# Redesigning an antibody against a RelE/ParE family toxin

Our target is a bacterial RelE/ParE family toxin from a type II toxin-antitoxin system: MPFEIILAPEANADLRGIRAFHRAEILGAIDSHLQYAPTNLSRSRIKRLRLIDSPAYRLRVGDYRVYYDVNDDAQTVNILRVIHKGDSARYLGEAGGDA

We start from this antibody Fv, with each chain numbered sequentially: VH: EVQLVESGGGLIQPGGSLRLSCAASGLTFSKAGMSWVRQAPGKGLEWVSVIEPKGKTGYADSVKGRFTISRDNSKNTLYLQMNSLRAEDTAVYYCARILVLSDSWGQGTLVTVSS VL: DIQMTQSPSSLSASVGDRVTITCQASQDDNAWLNWYQQKPGKAPKLLIYDDTNLATGVPSRFSGSGSGTDFTFTISSLQPEDIATYYCQQTGSYPWTFGQGTRLEIK

Predicted starting complex, target first:
């Protein structure tokens, strides 16, 4: 069964700020890679963020990073943020305990 | 700023035990995964152990069964309990918080295992 | 377990030179590959994370590339302050492992 993809309000706002071409590419990648195998790690696409409680995973789409959590029991993928690679440092620092 | 300060190193005989501590400040410690990394004198870096924010642990094969990583979030402190020490455990031991994009390291504490 | 093999073990180069260090994983297990710099008497410092990305505050002369089991670290124009030992590290699966290090000297 496919996972239900849930976009957090912040992720929706992130996507609205991204040019339509890139936004379509990101949404397509979320659908194709996260519906059935959101924890299937790959060097070029999906990475596990073991030293941060949340987000637990990252999907790479070009210069963008999709940060998400997976609930296997509920069969949901919660998309938390969609961030350009150059802006990821602040987000991940805060998630790992930076002020 | 994040600050990590190791303590508890010293001279110990083979077979002995030692507990290292790492005091952390400048972060929300409970959100951070923490690691121990060691470096024998004149040698390269060796990962020793990690503890994830939710408590899952990992160990290098060379220390598995002898070393135990733990944390006390109420004291912002990381620990490494080292038992059955051997000469090859002689190293500077670093406490580290390694995020995806940035890192913080302590100054290191020297452990010498010698008769 | 994943072994990381660095080449060369040491090298000497002049200011302004392009420097290349390689790291080979014993198998491809979808590892996060990091590169660290360690100056004499100091703790290591993360330079490159996730194969190709600069860590916070790292100068743009540093770069990483690679795929599969073969990874490259490059300094585009060597500076005097770059004298250090450089390490690669895989963090894809436990146990995490470092390369043996590459000692870089300035001629």
């Amino acid at each position: 069964m496919p996972f239900e993809i849930i976009l957090a309000p912040e992720a929706n706002a992130d996507l609205r700020g991204i040019r339509a071409f890139h936004r379509a590419e990101i949404l397509g990648a979320i659908d194709s890679h996260l519906q059935y195998a959101p924890t299937n790690l790959s060097r070029s696409r999906i990475k596990r963020l073991r030293l941060i409680d949340s987000p637990a995973y990252r999907l790479r789409v070009g210069d963008y990073r999709v940060y998400y959590d997976v609930n296997d029991d509920a069969q949901t993928v919660n998309i938390l943020r969609v961030i350009h690679k150059g802006d990821s440092a602040r987000y991940l620092g805060e998630a790992g305990g930076d002020a | 700023e994040v600050q990590l300060v190791e303590s508890g190193g010293g001279l110990i005989q083979p077979g002995g035990s030692l507990r290292l501590s790492c005091a952390a400040s400048g972060l929300t410690f409970s959100k951070a995964g923490m690691s121990w990394v060691r470096q024998a004198p004149g040698k390269g870096l060796e990962w020793v152990s990690v503890i994830e924010p939710k408590g899952k642990t990992g160990y290098a094969d060379s220390v598995k069964g002898r070393f135990t990583i733990s944390r006390d979030n109420s004291k912002n402190t990381l620990y490494l309990q080292m038992n059955s020490l051997r000469a090859e455990d002689t190293a500077v031991y670093y406490c580290a918080r390694i995020l995806v994009l940035s890192d913080s390291w302590g100054q290191g504490t020297l452990v010498t295992v010698s008769s | 377990d994943i072994q990381m093999t660095q080449s060369p073990s040491s090298l000497s180069a002049s200011v302004g030179d392009r420097v290349t260090i390689t790291c080979q994983a014993s198998q491809d297990d979808n590892a996060w590959l990091n590169w660290y710099q360690q100056k004499p008497g100091k703790a290591p410092k993360l330079l490159i994370y996730d194969d190709t990305n600069l860590a916070t505050g790292v100068p743009s002369r540093f770069s990483g590339s690679g795929s599969g089991t073969d990874f490259t670290f490059t300094i585009s124009s060597l500076q005097p302050e770059d004298i250090a030992t450089y390490y690669c590290q895989q963090t894809g699966s436990y146990p995490w492992t470092f390369g043996q290090g590459t000692r870089l000297e300035i001629k």

Every structure and binding outcome here is a computer prediction, not a measurement.

## Design 1

We begin with heavy Ile98 to Thr and light Asn30 to Asp. The isoleucine, in CDR-H3, only grazes target Leu51, and the asparagine, in CDR-L1, rests against target Ser42.

Predicted recognition of the target is about equal to that of the starting antibody, which remains our reference, the design to beat. Thr98 now packs against target Leu51, and Asp30 touches target Leu41 and Ser42. Contacts shift elsewhere too, so gains and losses may cancel.

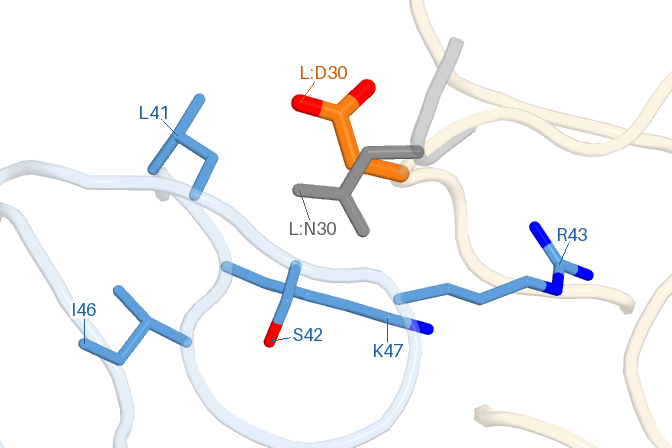
Light Asn30 to Asp near target Leu41, Ser42 and Arg43, with the old side chain gray, the new one orange and target residues blue. These views use one predicted model apiece and draw its polar contacts as dashes; only those that persist from model to model count as bonds in the text.

## Design 2

Now take light Asn30 to Asp alone, again changing the side chain that meets target Ser42.

This replacement has essentially no effect on predicted binding, and the reference stands. The aspartate trades Ser42 for target Arg43 but forms no salt bridge, which may be why the added charge buys nothing.

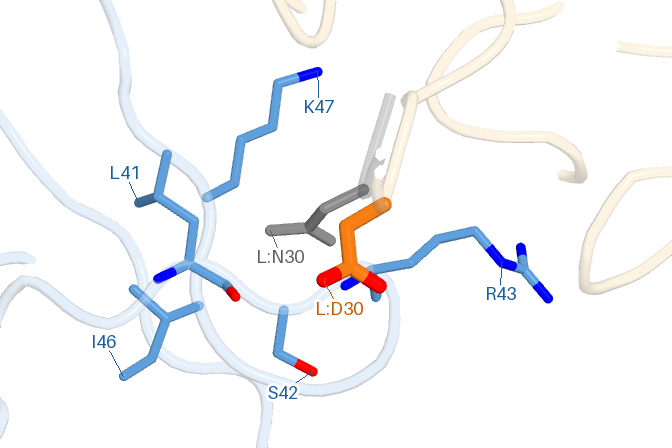
Light Asn30 to Asp, with target Ser42, Arg43 and Ile46.

## Design 3

Next come heavy Lys31 to His and heavy Leu101 to Met. The lysine, in CDR-H1, lies along target Gly96 and Gly97, while the leucine, in CDR-H3, touches target Ala89.

Modelled binding resembles that of the reference, so neither is kept. Methionine spreads across Ser88, Ala89 and Leu92 on a target helix, while histidine retains only Gly96. Notice that a broader contact need not make a better design.

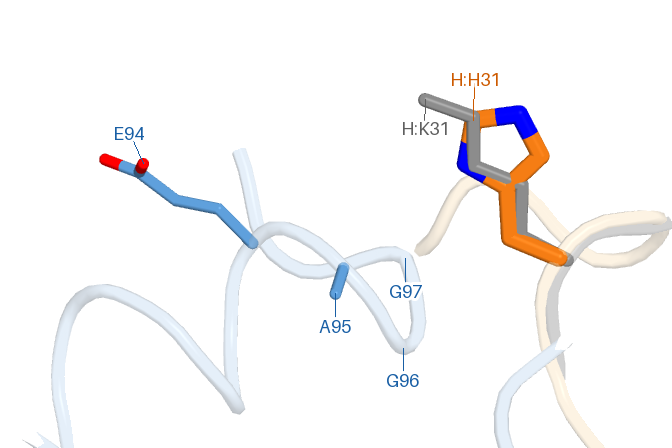
Heavy Lys31 to His, with target Gly96 and Gly97.

## Design 4

What about heavy Ile98 to Thr by itself? Remember that the isoleucine hardly reaches target Leu51.

The variant is predicted to behave as an improved binder, and it becomes the reference. Threonine settles against Leu51. Light Asn30 and light Tyr49 gain hydrogen bonds to the target backbone at Ile46 and Ala89, respectively, though a few packing contacts disappear. The smaller side chain probably lets the antibody sit differently. Design 1 lacked Asn30 and its new bond, which could explain why threonine showed no benefit there.

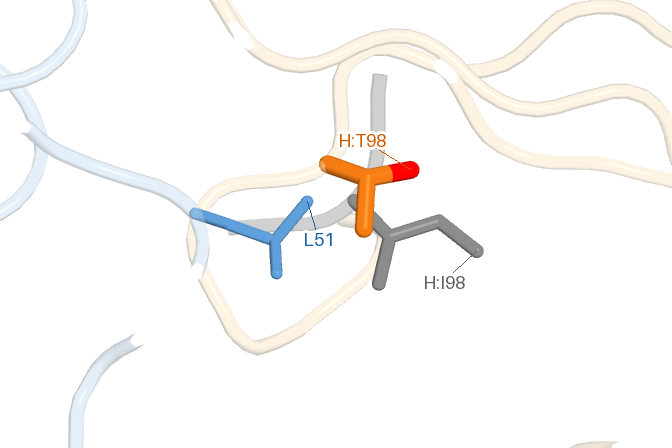
Heavy Ile98 to Thr, with target Leu51.

## Design 5

Next door, we have heavy Arg97 to Ala. This arginine hydrogen-bonds to the backbone of target Gly96 and forms a salt bridge with target Asp98.

Engagement with the target is expected to fade sharply, so the arginine stays. No reliable bound structure emerges, but alanine can supply neither interaction, and that is the likely cause.

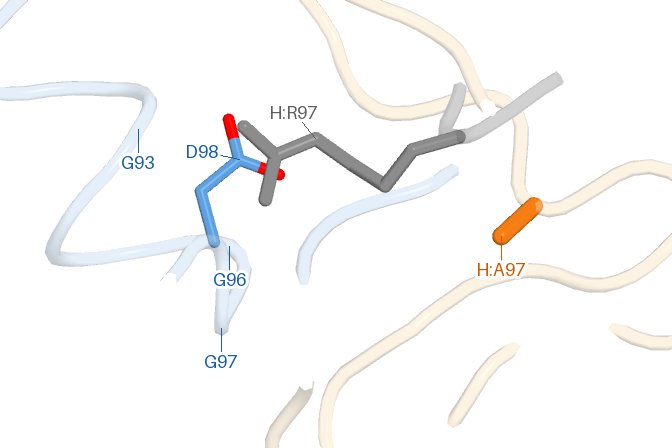
Heavy Arg97 to Ala, with target Gly96 and Asp98.

## Design 6

Heavy Arg97 to Glu puts a fairly long, negative side chain where the arginine holds target Gly96 and Asp98.

Computed binding strength is far lower than for the reference, which we keep. Again there is no trustworthy structure to inspect. Presumably glutamate loses both interactions, and it may also repel Asp98.

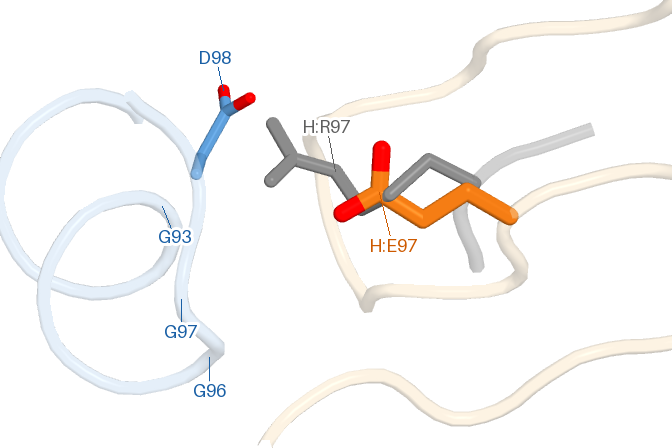
Heavy Arg97 to Glu, with target Gly96, Gly97 and Asp98.

## Design 7

We cross to CDR-L2 for light Asp50 to Arg. In the reference, this aspartate forms salt bridges with target Lys47, Arg58 and Arg65.

Predicted recognition is much poorer, and the replacement is dropped. The antibody's placement becomes uncertain, so we can only infer the reason: a positive side chain now faces a positive cluster, turning attraction into repulsion.

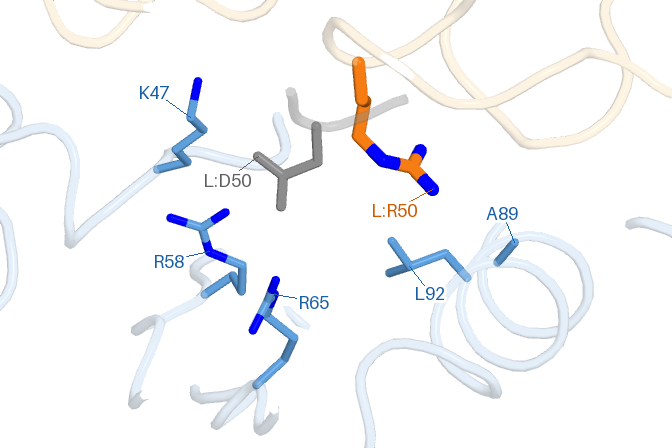
Light Asp50 to Arg, with target Lys47, Arg58 and Arg65.

## Design 8

Heavy Arg97 to Asp brings a shorter acid to the position that contacts target Gly96 and Asp98.

This replacement weakens predicted binding, so the reference holds. Aspartate finds no lasting partner, although heavy Leu99 and Leu101 pick up target Ile52 and Ala89. That packing may be why the loss is milder than with alanine or glutamate. Together, these designs suggest that arginine's reach and positive charge matter here.

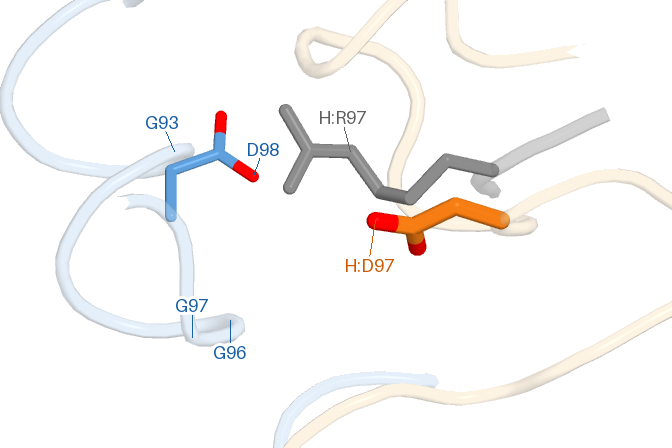
Heavy Arg97 to Asp, with target Gly96 and Asp98.

## Design 9

Now consider light Trp32 to Arg. This CDR-L1 tryptophan lies against target Lys47, Leu49 and Leu92.

Modelled binding trails that of the reference, and we retain the tryptophan. Arginine hydrogen-bonds to the target backbone at Ser42 and Arg43, but it abandons the leucines and sits near target Lys47 and Arg58. Lost hydrophobic packing and charge repulsion probably outweigh the new bonds.

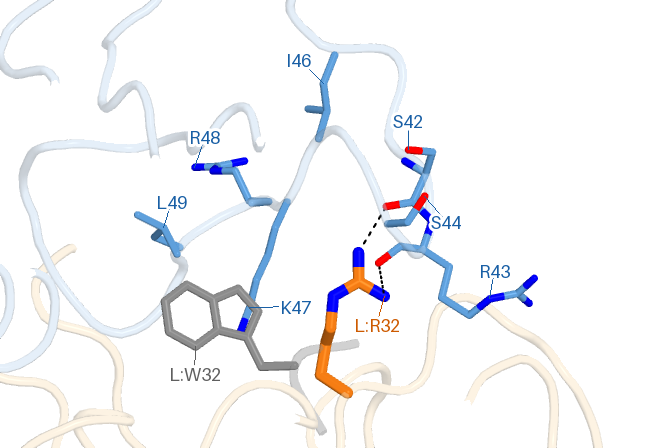
Light Trp32 to Arg, with target Ser42, Arg43, Lys47 and Leu49.

## Design 10

Heavy Glu52 to Gln exchanges an acid for its amide in CDR-H2, where the glutamate leans on target Leu51.

The variant is predicted to be a severely compromised binder and is set aside. It yields no dependable structure, and the Leu51 contact does not explain so large a loss. Attraction to nearby target Arg50 might matter, but that is a guess.

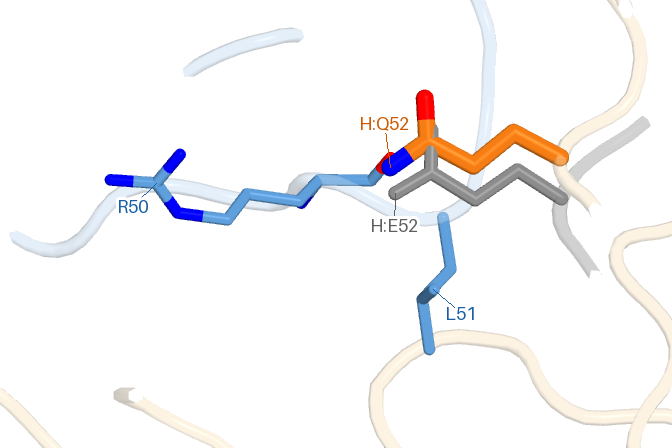
Heavy Glu52 to Gln, with target Arg50 and Leu51.

## Design 11

Here heavy Lys54 to Met comes with light Tyr49 to Gln. The CDR-H2 lysine forms a salt bridge with target Asp53. The framework tyrosine touches target Ala89 and hydrogen-bonds to its backbone.

Engagement is expected to fade, so neither goes forward. Methionine still meets Asp53 but cannot pair with its charge, and glutamine makes no consistent contact. Either loss could be responsible.

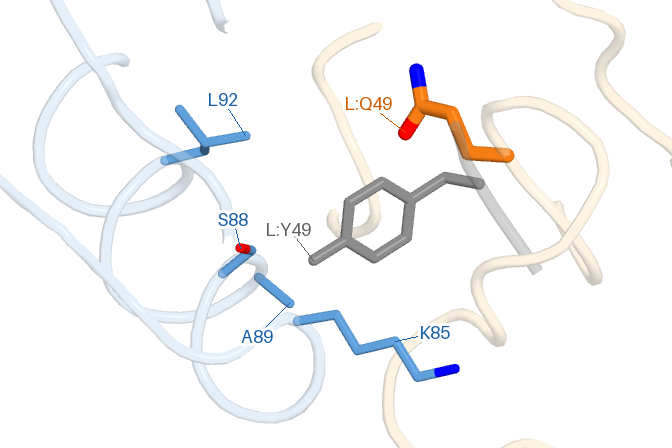
Light Tyr49 to Gln, with target Lys85, Ser88, Ala89 and Leu92.

## Design 12

Light Asp51 to Leu and light Leu54 to Val both fall in CDR-L2. The aspartate pairs with target Lys47, while Leu54 has no regular partner on the target.

Computed binding strength seems lower than for the reference, which stays. Neither new residue holds on to the target. The missing salt bridge is the natural suspect, though we cannot exclude an effect of valine on the loop.

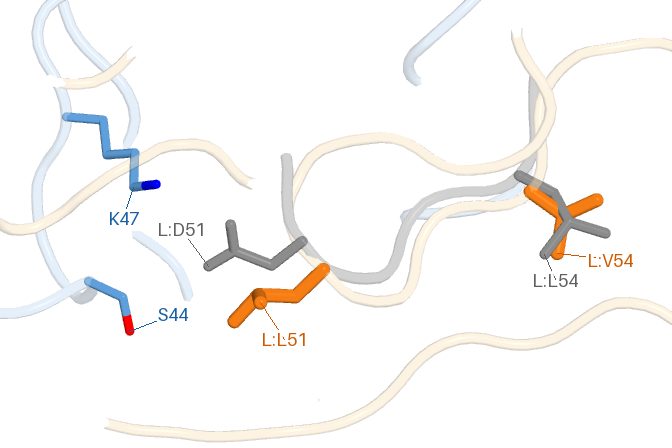
Light Asp51 to Leu and light Leu54 to Val, with target Ser44 and Lys47.

## Design 13

Next are light Asp28 to Gln in CDR-L1 and light Thr52 to Pro in CDR-L2. The aspartate just brushes target Arg43, and the threonine hydrogen-bonds to target Arg65.

Predicted recognition is poorer than in the reference, and both are discarded. Neither new side chain keeps a contact, and light Asn30 and Ala31 lose their hydrogen bonds to target Ile46 and Lys47. Proline removes a hydroxyl and may distort its loop, but glutamine could share the blame.

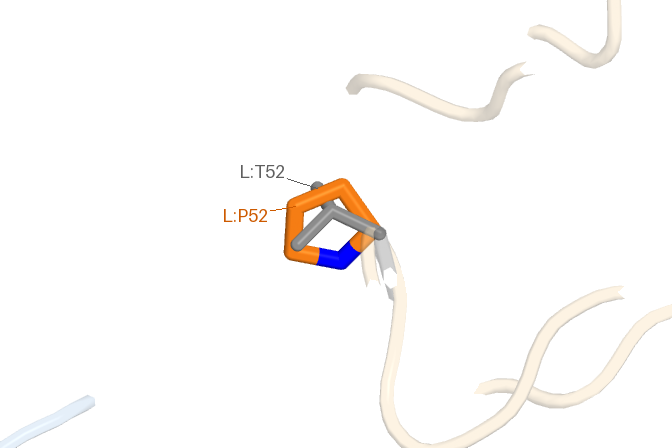
Light Thr52 to Pro, with the old antibody laid onto the new pose and no target residue near enough to draw.

## Design 14

We return to CDR-H3 for heavy Leu101 to Phe. In the current reference, this leucine makes no persistent contact with the target.

The replacement improves predicted binding and gives us a new reference. Phenylalanine rests on target Leu92, and heavy Leu99 gains target Ile52. Light Trp32 leaves Leu92 and hydrogen-bonds to the backbone of target Arg48. A rigid ring may fill this space especially well. Methionine also reached Leu92 in Design 3 without a gain, although other residues differed there.

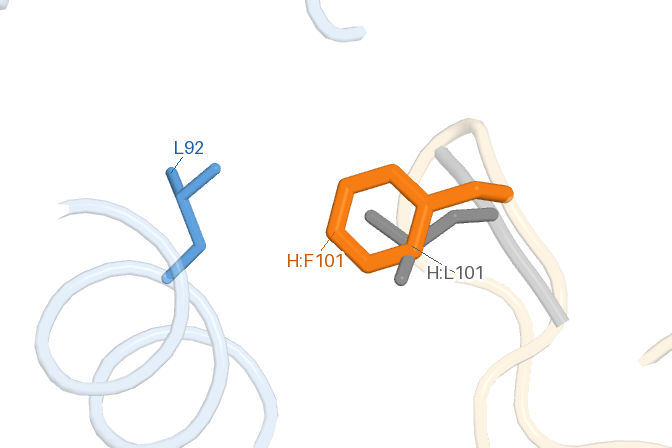
Heavy Leu101 to Phe, with target Leu92.

## Design 15

Now we have light Asp28 to Tyr and light Asn53 to Thr. The aspartate has no stable contact in this reference, while the asparagine, in CDR-L2, hydrogen-bonds to target Arg65.

Modelled binding surpasses that of the reference, and both are kept. Tyrosine lies against target Ser42 and hydrogen-bonds to the backbone of target Ser44. Threonine gives up Arg65 and touches target Lys85. Tyrosine's longer reach is a plausible explanation, but neither replacement is tested alone.

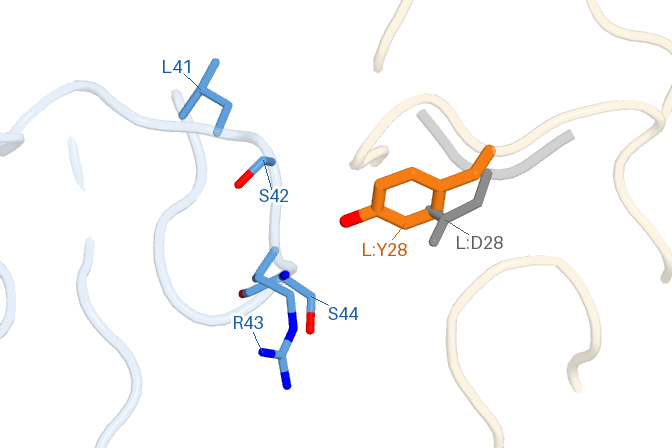
Light Asp28 to Tyr, with target Leu41, Ser42, Arg43 and Ser44.

## What this target wants

Design 15 is the best overall, carrying heavy Thr98 and Phe101 with light Tyr28 and Thr53: VH: EVQLVESGGGLIQPGGSLRLSCAASGLTFSKAGMSWVRQAPGKGLEWVSVIEPKGKTGYADSVKGRFTISRDNSKNTLYLQMNSLRAEDTAVYYCARTLVFSDSWGQGTLVTVSS VL: DIQMTQSPSSLSASVGDRVTITCQASQYDNAWLNWYQQKPGKAPKLLIYDDTTLATGVPSRFSGSGSGTDFTFTISSLQPEDIATYYCQQTGSYPWTFGQGTRLEIK

It is predicted to bind far better than the starting antibody, with moderate confidence in the modelled interface.

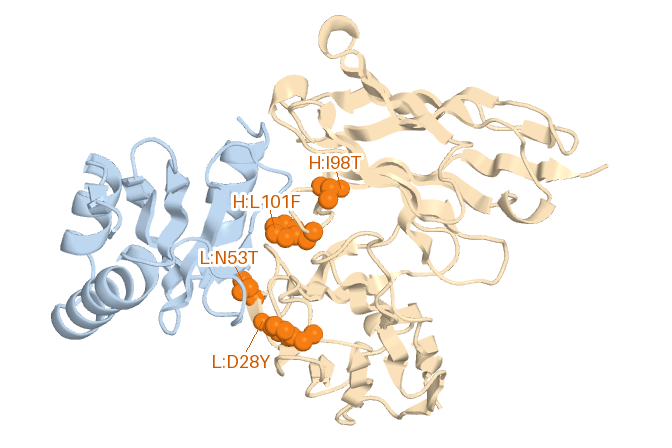
The final complex, with the target pale blue, the antibody pale orange and side chains that differ from the start as orange spheres.

So what do the predictions favor? First, matched charges: arginine at heavy 97 for target Gly96 and Asp98, and aspartate at light 50, probably also light 51, for the target's cluster of Lys47, Arg58 and Arg65. Glutamate is preferred at heavy 52, for unclear reasons.

Second, they favor a close fit around the target's leucines: compact heavy Thr98 at Leu51, aromatic heavy Phe101 at Leu92, and aromatic light Trp32 at Leu49. Light Asn30, Tyr28 and Tyr49 add hydrogen bonds to the target backbone, though the tyrosines are tested only in paired replacements.

Finally, the predictions argue against placing positive side chains beside the target's basic cluster, removing the charge at heavy 52 or 97, or trading aromatic packing at light 32 for polar contacts.